The target is an anti-anti-sigma factor from Georgenia, or possibly one domain of that protein. Its binding site spans two largely helical stretches and adjoining loops, where hydrophobic side chains lie among polar and charged ones. The binder is an antibody Fv.

Target sequence: MPPGSGSADNAAPWSGSTAVLTAGDRTRLVLAGEVDASMNEELATCTTEITRLGQPLDVDVRNVTFMDSSVLAVIARLTQRLSGPVRVIGPSESVRFLLELTHLVDVIEILDEDPDA

Starting design: VH: EVQLQQSGPELVKPGASVKMSCKASGYTFPVNLNHWNKQSHGKSLEWIGYILSLDVFKGYNHKFKGKATLTVDKSSSTAYMDVRTLTSEDSAVYYCGRQNILYGIYWGQGTTLTVSS VL: DVLMTQTPLSLPVSLGDQASISCRSSQTLLRGSGINFLEWYLQKPGQSPKLLIYKASNRQSGVPDRFSGSGSGTDFTLKISRVEAEDLGVYYCFQQRGVPSTFGGGTKLEIK

Here is the predicted structure of the unmutated complex.
Amino acid sequence: MPPGSGSADNAAPWSGSTAVLTAGDRTRLVLAGEVDASMNEELATCTTEITRLGQPLDVDVRNVTFMDSSVLAVIARLTQRLSGPVRVIGPSESVRFLLELTHLVDVIEILDEDPDA
Amino acid sequence: EVQLQQSGPELVKPGASVKMSCKASGYTFPVNLNHWNKQSHGKSLEWIGYILSLDVFKGYNHKFKGKATLTVDKSSSTAYMDVRTLTSEDSAVYYCGRQNILYGIYWGQGTTLTVSS
Amino acid sequence: DVLMTQTPLSLPVSLGDQASISCRSSQTLLRGSGINFLEWYLQKPGQSPKLLIYKASNRQSGVPDRFSGSGSGTDFTLKISRVEAEDLGVYYCFQQRGVPSTFGGGTKLEIK
């Protein structure tokens, strides 16, 4: 029997994370990993907090490996609720394609690099 | 494989409304846009609009705004289209389509609408 | 609106011929992702349209390799290297770059 064969196998190959940060006069939603409907409660909490803060929003997707309609809906909803354009930082080719397919690119701003780096 | 089953043919009087359905079965991918298209007899296809979710992701061809209304029921994987204030110009075959990010649109079999006085 | 112009409107062929269908858009269909938002469909008589090519050049699963799509920006071509009887019907190009999405006028591929 190979050593260690059982313990790592129960780890989900996918995990997503969310964080809401403030940086000066902007809010930043940081997403990483595989972000999907399993995170709906987290995403709803983030959406509520970002809306309450009311500041201009950056959505950092540089470390997103997977994104589904749940995340796209959050971005779209925040675009409708906030007064300035939402900026999306570092989308992969596949994430950019999703934003283009859903026409979100027409109402957001895409940044290739972190403007606050 | 995704299969789309549309509701049966409709024969209606001018001035009425009709609600058509498009039920998907099989696997769905993380992002699925529901499209609707119209084809009048002997003519090219016209895109009516798309919907992903009720509150944020829908877009209409301006020619059909106020005429067609798109909705979805996520629990039953069914998309709907209401067409109101029917005239003979609305007589056509109506196709639904389901699109994922990897492929183009999979089409239903069509619903024939005949508006007759 | 993005206007889609297909030529020819009718394309009579003999079986085994090469066929070429042109689609020209009034605006570029290429976006920042590097993707052209252009699809090709075949509609056989009495049937719903069937996807042949997506993203301008990608063959859908199950589509024979005698079909190929090419082009970028505003000019796109669908080629059929050797036409078979099952290829007859009306071909449509379709763009999803803008809202509304729009179809070309169609090209009827038919026997001489």

Numbering is sequential along each chain. Binder residues are marked HC (heavy chain) or LC (light chain), and unmarked residues belong to the target. All structures and outcomes here come from computation, not measurement. Each variant is made from, and compared with, the best design so far, beginning with the starting design.

## Variant 1: HC 56

HC p.Val56Asn is predicted to impair binding severely. HC Val56, in CDR-H2, rests against Ala73, whereas the variant yields no reliable binding geometry. A polar amide is probably a poor partner for the alanine methyl group. The edit is dropped.

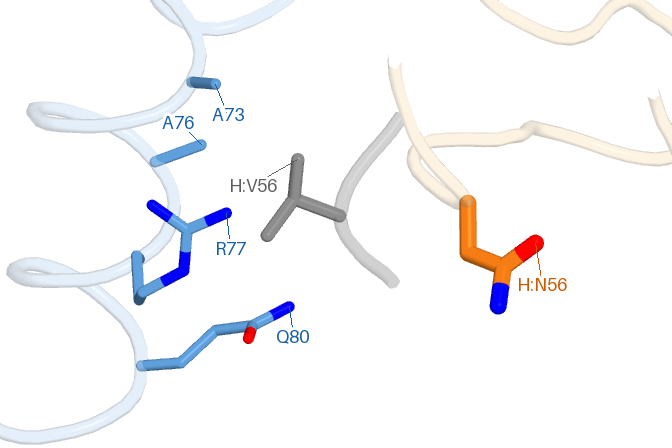
HC p.Val56Asn is overlaid on the earlier pose near Ala73, Ala76, Arg77 and Gln80, with the old side chain gray, the new one orange and target residues blue. In every panel, a dashed line is a polar contact in that particular model; only those that persist from model to model count as bonds in the text.

## Variant 2: HC 53

With HC p.Ser53Pro, predicted binding falls sharply, and the complex cannot be modelled with confidence. HC Ser53 has no persistent target contact, so the cause may be indirect: proline restricts the backbone and could reshape CDR-H2. Serine stays.

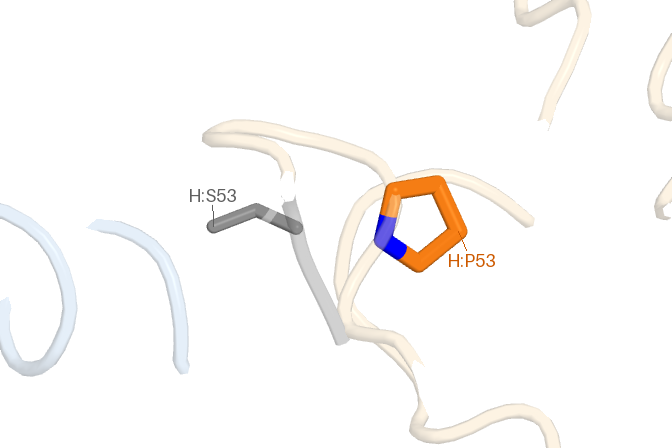
HC p.Ser53Pro is shown, with no target residue near enough to draw.

## Variant 3: LC 37

LC p.Phe37Ala is predicted to impair binding greatly. The LC Phe37 ring in CDR-L1 lies against Phe97, Glu100 and Leu101. Alanine is likely too small to cover this largely nonpolar patch, and the variant has no dependable pose. It is set aside.

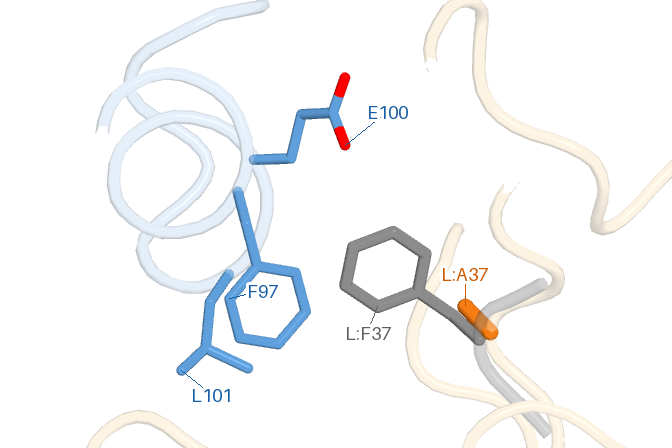
LC p.Phe37Ala is overlaid on the earlier pose beside Phe97, Glu100 and Leu101.

## Variant 4: HC 56

HC p.Val56Thr is predicted to impair binding, though less than asparagine does. Threonine keeps valine's branched shape but replaces a methyl with a hydroxyl, and its placement against Ala73 is uncertain. Both results suggest a preference for a nonpolar side chain, and valine is retained.

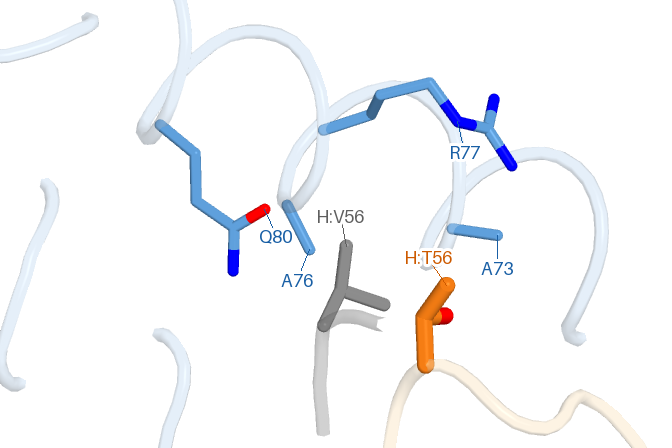
HC p.Val56Thr appears with Ala73, Ala76, Arg77 and Gln80.

## Variant 5: HC 52 and 57

HC p.Leu52Phe + HC p.Phe57Arg is predicted to improve binding. In CDR-H2, HC Leu52 reaches only Ser69, while HC Phe52 also meets Leu72, Ala73 and Thr102. These three are contacts of the outgoing HC Phe57, along with Ala76 and Leu104. HC Arg57 keeps Leu104, adds Val107 and hydrogen-bonds to the His103 backbone.

Elsewhere, the backbones of HC Val31 and HC Val56 gain hydrogen bonds to Ser69 and Gln80, respectively. HC Pro30 leaves Phe66, Asp68 trades HC Val31 for HC Ile101, and the salt bridge from LC Arg31 to Asp106 is lost. The new ring may take over the old ring's hydrophobic role, but neither edit can be credited alone. Both are carried forward.

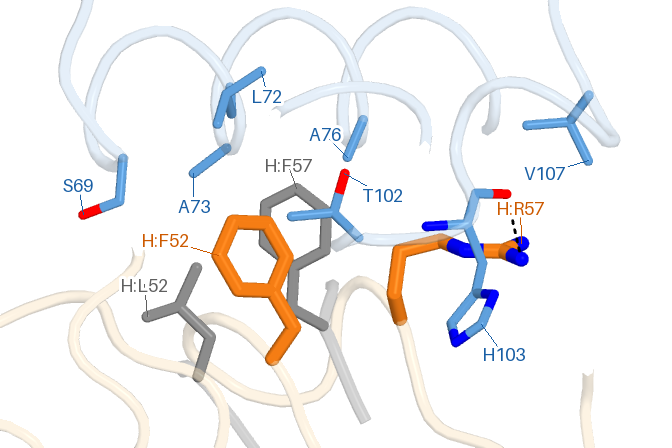
HC p.Leu52Phe + HC p.Phe57Arg is shown with Ser69, Leu72, Ala73, Ala76, Thr102, His103 and Val107.

## Variant 6: HC 101

HC p.Ile101Leu leaves predicted binding essentially unchanged. This CDR-H3 position keeps Ser69 and Leu101 and exchanges Asp68 and Leu98 for Thr102, while HC Val56 loses contact with Arg77. The two isomers apparently serve about equally well, and isoleucine remains.

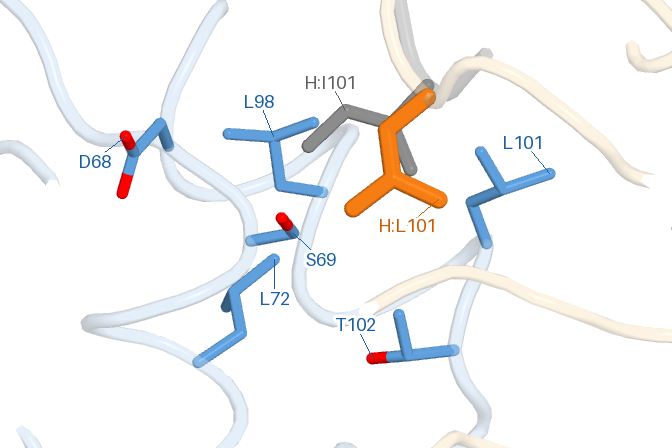
HC p.Ile101Leu is shown among Asp68, Ser69, Leu72, Leu98, Leu101 and Thr102.

## Variant 7: HC 53 and LC 37

For HC p.Ser53Pro + LC p.Phe37Trp, the prediction is a large loss of binding, without a trustworthy pose. Before editing, HC Ser53 grazes Ala73, and LC Phe37 covers Phe97, Glu100 and Leu101. Proline alone is damaging in variant 2, so this result says little about tryptophan. Neither edit is kept.

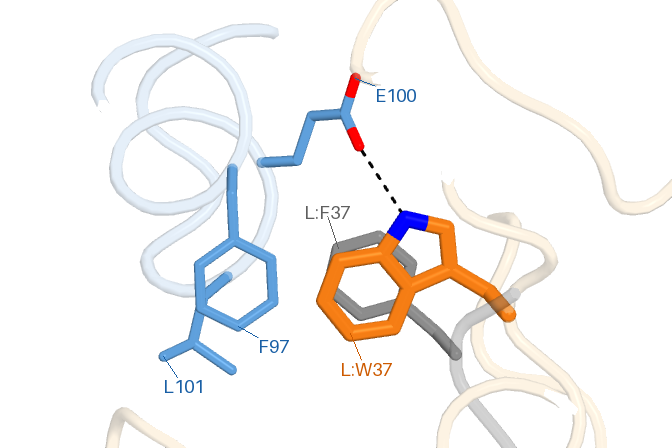
LC p.Phe37Trp is shown beside Phe97, Glu100 and Leu101.

## Variant 8: HC 33 and LC 96

HC p.Leu33Thr + LC p.Gln96Phe is predicted to impair binding strongly. HC Leu33 in CDR-H1 sits against Leu101, and LC Gln96 in CDR-L3 brushes Leu101 and His103. Threonine could weaken the leucine pairing, or phenylalanine could crowd it, but the variant's geometry is too uncertain to tell. Both are discarded.

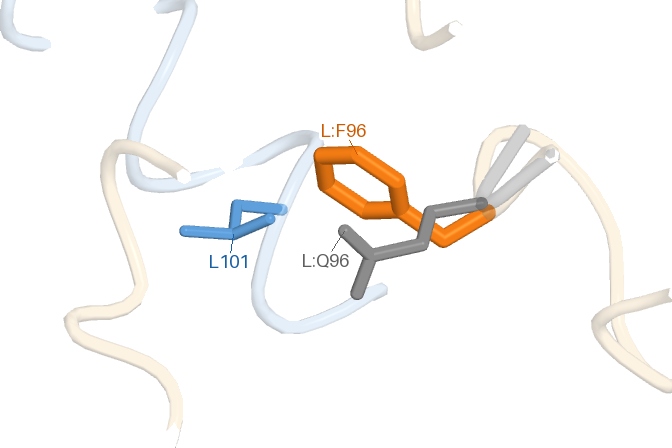
LC p.Gln96Phe is overlaid on the earlier pose near Leu101.

## Variant 9: HC 58 and LC 37

HC p.Lys58Ile + LC p.Phe37Trp causes a steep drop in predicted binding, and no convincing complex emerges. HC Lys58 in CDR-H2 makes no lasting target contact, while the LC edit enlarges the ring facing Phe97, Glu100 and Leu101. The contacts do not reveal which edit is responsible, and the pair is dropped.

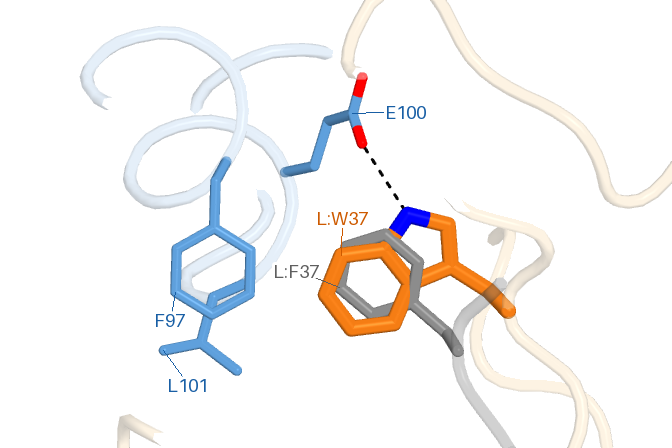
LC p.Phe37Trp is drawn with Phe97, Glu100 and Leu101.

## Variant 10: HC 54, 57 and 101 and LC 37

HC p.Leu54Glu + HC p.Arg57Ile + HC p.Ile101Ser + LC p.Phe37Trp is predicted to improve binding. In CDR-H2, HC Leu54 only skims Arg77, whereas HC Glu54 lies along Ser69, Ser70 and Ala73. HC Ile57 gives up arginine's contacts with His103, Leu104 and Val107 for Leu72, Ala76 and Thr102, a surface suited to a nonpolar side chain. The smaller HC Ser101 loses isoleucine's packing and only lightly contacts Phe97, Leu98 and Leu101.

LC Trp37 preserves all three phenylalanine contacts and adds a hydrogen bond to Glu100, presumably through its indole NH. HC Pro30 regains Phe66 and forms backbone hydrogen bonds with Ser69, as HC Val31 leaves Ser69 and HC Phe52 leaves Ala73. Tryptophan is thus compatible with this combination, although no edit's contribution is isolated. All four enter the best design so far.

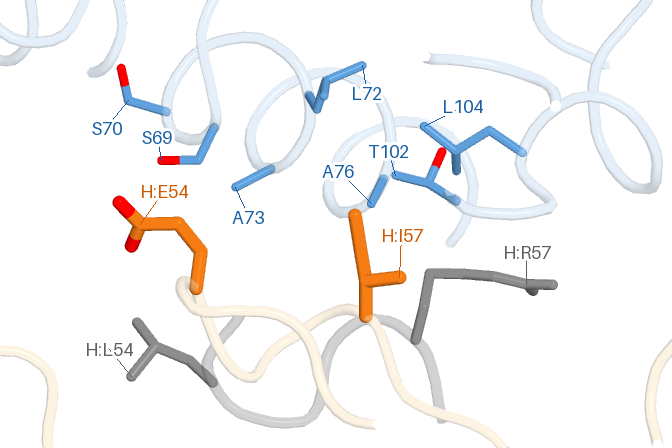
HC p.Leu54Glu + HC p.Arg57Ile is shown with Ser69, Ser70, Leu72, Ala73, Ala76, Thr102 and Leu104.

## Variant 11: HC 33, 50 and 54 and LC 31

HC p.Leu33His + HC p.Tyr50Met + HC p.Glu54Asp + LC p.Arg31Tyr is predicted to impair binding severely. The edits put a polar ring by Leu101, remove the CDR-H2 tyrosine that hydrogen-bonds to the Thr102 backbone, and shorten the acid beside Ser69 and Ser70. They also remove the CDR-L1 charge that again pairs with Asp106 in the best design so far. With no reliable pose, these effects cannot be separated. None is kept.

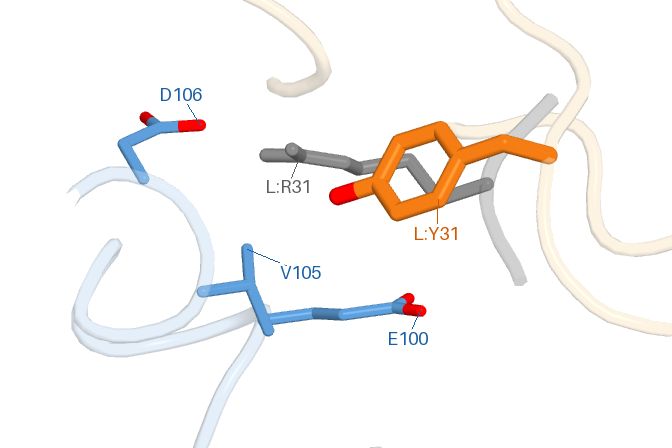
LC p.Arg31Tyr is overlaid on the earlier pose near Glu100, Val105 and Asp106.

## Variant 12: HC 104

HC p.Gly104Asn is predicted to improve binding. Neither residue at this CDR-H3 position contacts the target consistently, so the contacts do not explain the gain. Replacing a flexible glycine might steady the loop. The edit is carried forward.

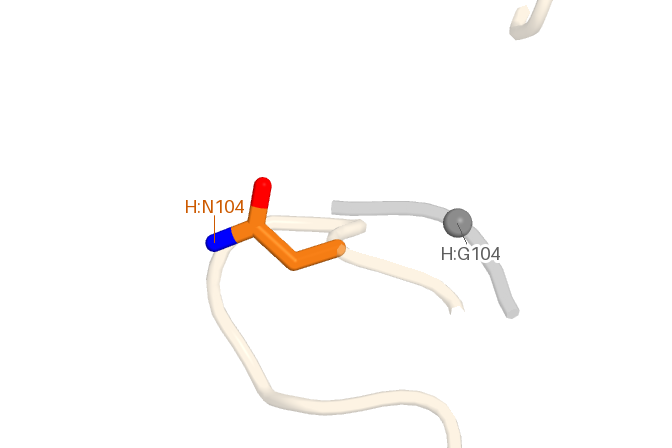
HC p.Gly104Asn is shown, with no target residue within drawing range.

## Variant 13: HC 52 and 101 and LC 97 and 98

Under HC p.Phe52Tyr + HC p.Ser101Pro + LC p.Arg97His + LC p.Gly98Asn, predicted binding is much weaker and the pose unresolved. HC Phe52 nestles against Ser69, Leu72 and Thr102, where an added hydroxyl may fit poorly. HC Ser101 just reaches Phe97 and Leu98, and the two CDR-L3 residues graze His103. Adding proline and removing glycine could also distort the loops. All four edits are dropped.

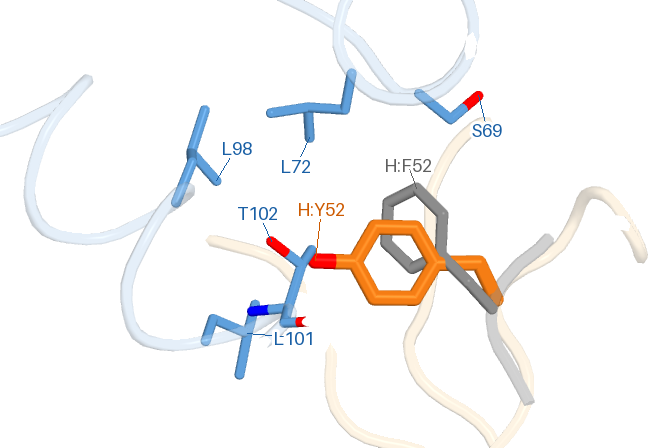
HC p.Phe52Tyr is overlaid on the earlier pose among Ser69, Leu72, Leu98, Leu101 and Thr102.

## Variant 14: LC 101

LC p.Ser101Phe is predicted to impair binding. The CDR-L3 serine has no regular target contact. The new ring reaches His103, but LC Val99 loses its own contact there, suggesting that the added bulk displaces an existing interaction. Serine is retained.

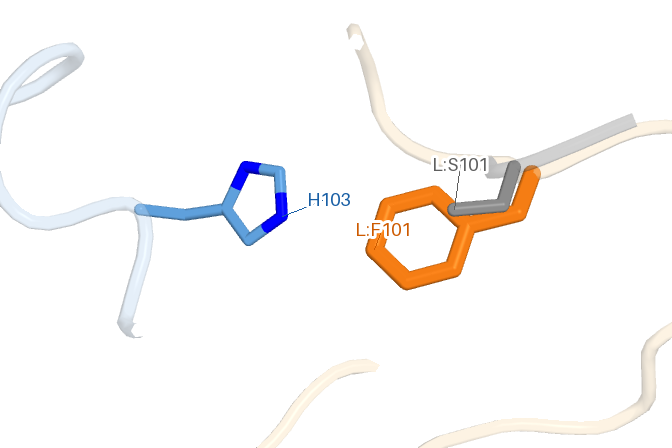
LC p.Ser101Phe is shown beside the target's His103.

## Variant 15: HC 33, 50 and 103 and LC 32

HC p.Leu33Asn + HC p.Tyr50Glu + HC p.Tyr103His + LC p.Gly32Ser is predicted to impair binding greatly, and the Fv adopts a different pose. HC positions 33 and 103 lose Leu101 and Phe97, respectively. HC Glu50 forms salt bridges with Arg77 and Arg81 in place of tyrosine's contacts with Thr102 and His103. LC Ser32 drifts toward Ser83, Gly84 and Pro85, without glycine's backbone hydrogen bond to Glu100. The new charge pairs apparently fail to offset these losses, and the variant is discarded.

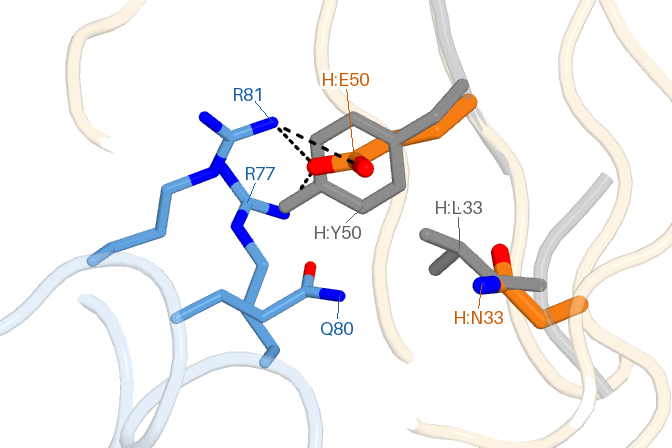
HC p.Leu33Asn + HC p.Tyr50Glu is shown near Arg77, Gln80 and Arg81, with the earlier binder laid onto the variant's pose.

## Variant 16: LC 31

LC p.Arg31Phe produces a large predicted loss of binding and no credible pose. LC Arg31 lies against Glu100 and forms a salt bridge with Asp106. A neutral ring probably suits this acidic patch poorly, consistent with variant 11, which includes tyrosine here. Arginine stays.

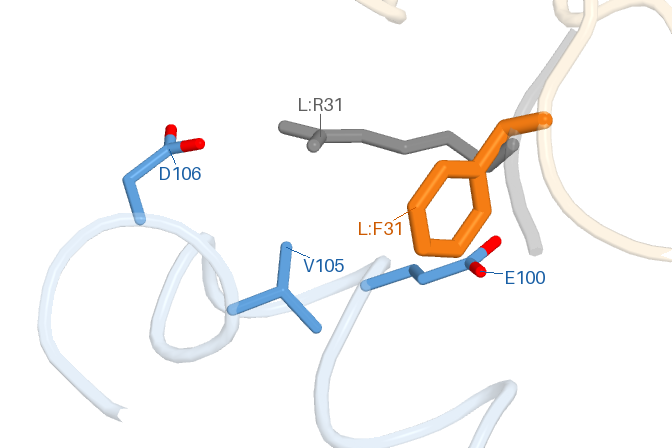
LC p.Arg31Phe is overlaid on the earlier pose by Glu100, Val105 and Asp106.

## Variant 17: LC 33

LC p.Ser33Arg is predicted to impair binding strongly, leaving the geometry uncertain. LC Ser33 in CDR-L1 touches Arg96 and hydrogen-bonds to Glu100 through both backbone and side chain. Arginine may be too long to keep that arrangement and may repel Arg96. The edit is not kept.

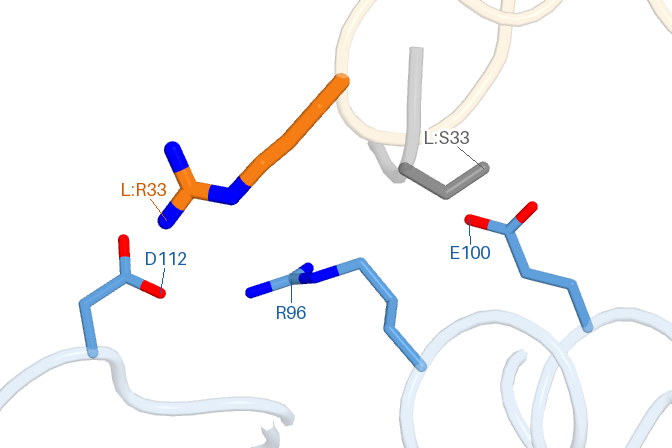
LC p.Ser33Arg is overlaid on the earlier pose near Arg96, Glu100 and Asp112.

## Final design and target preferences

The best design overall is variant 12. Relative to the start, it carries HC p.Leu52Phe + HC p.Leu54Glu + HC p.Phe57Ile + HC p.Ile101Ser + HC p.Gly104Asn + LC p.Phe37Trp. It is predicted to bind far better, and its interface is modelled with moderate confidence.

Final design: VH: EVQLQQSGPELVKPGASVKMSCKASGYTFPVNLNHWNKQSHGKSLEWIGYIFSEDVIKGYNHKFKGKATLTVDKSSSTAYMDVRTLTSEDSAVYYCGRQNSLYNIYWGQGTTLTVSS VL: DVLMTQTPLSLPVSLGDQASISCRSSQTLLRGSGINWLEWYLQKPGQSPKLLIYKASNRQSGVPDRFSGSGSGTDFTLKISRVEAEDLGVYYCFQQRGVPSTFGGGTKLEIK

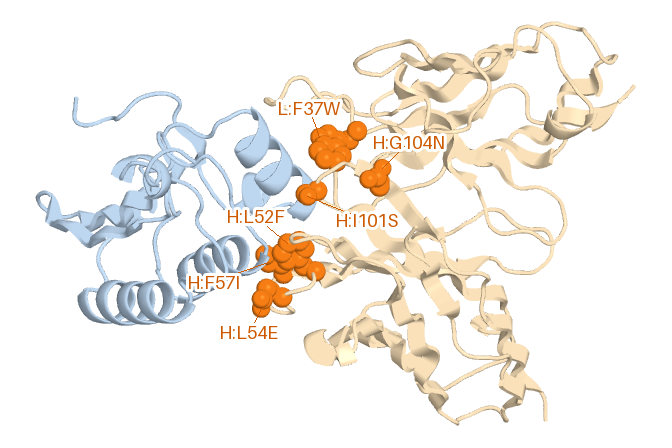
The final complex shows the target in pale blue, the binder in pale orange and side chains that differ from the start as orange spheres.

The predictions favor nonpolar cover for Leu72, Ala73 and Ala76, supplied by HC Phe52, HC Val56 and HC Ile57, with HC Glu54 forming a neighboring salt bridge to Arg77 in the final model. On the other helical stretch, they favor a large aromatic at LC 37 over Phe97 and Leu101, alongside HC Leu33 and HC Tyr103. Polar groups need matching partners: cationic LC Arg31 for Asp106, small LC Ser33 for Glu100, and HC Tyr50 for the Thr102 backbone. Asparagine is favored over glycine at HC 104, for reasons that remain unclear.

Single edits argue against polar residues at HC 56, proline at HC 53, alanine at LC 37, phenylalanine at LC 31 or LC 101, and arginine at LC 33. The preferences at HC 33, 50, 52, 54, 57 and 103 are less certain because they rest on combined edits.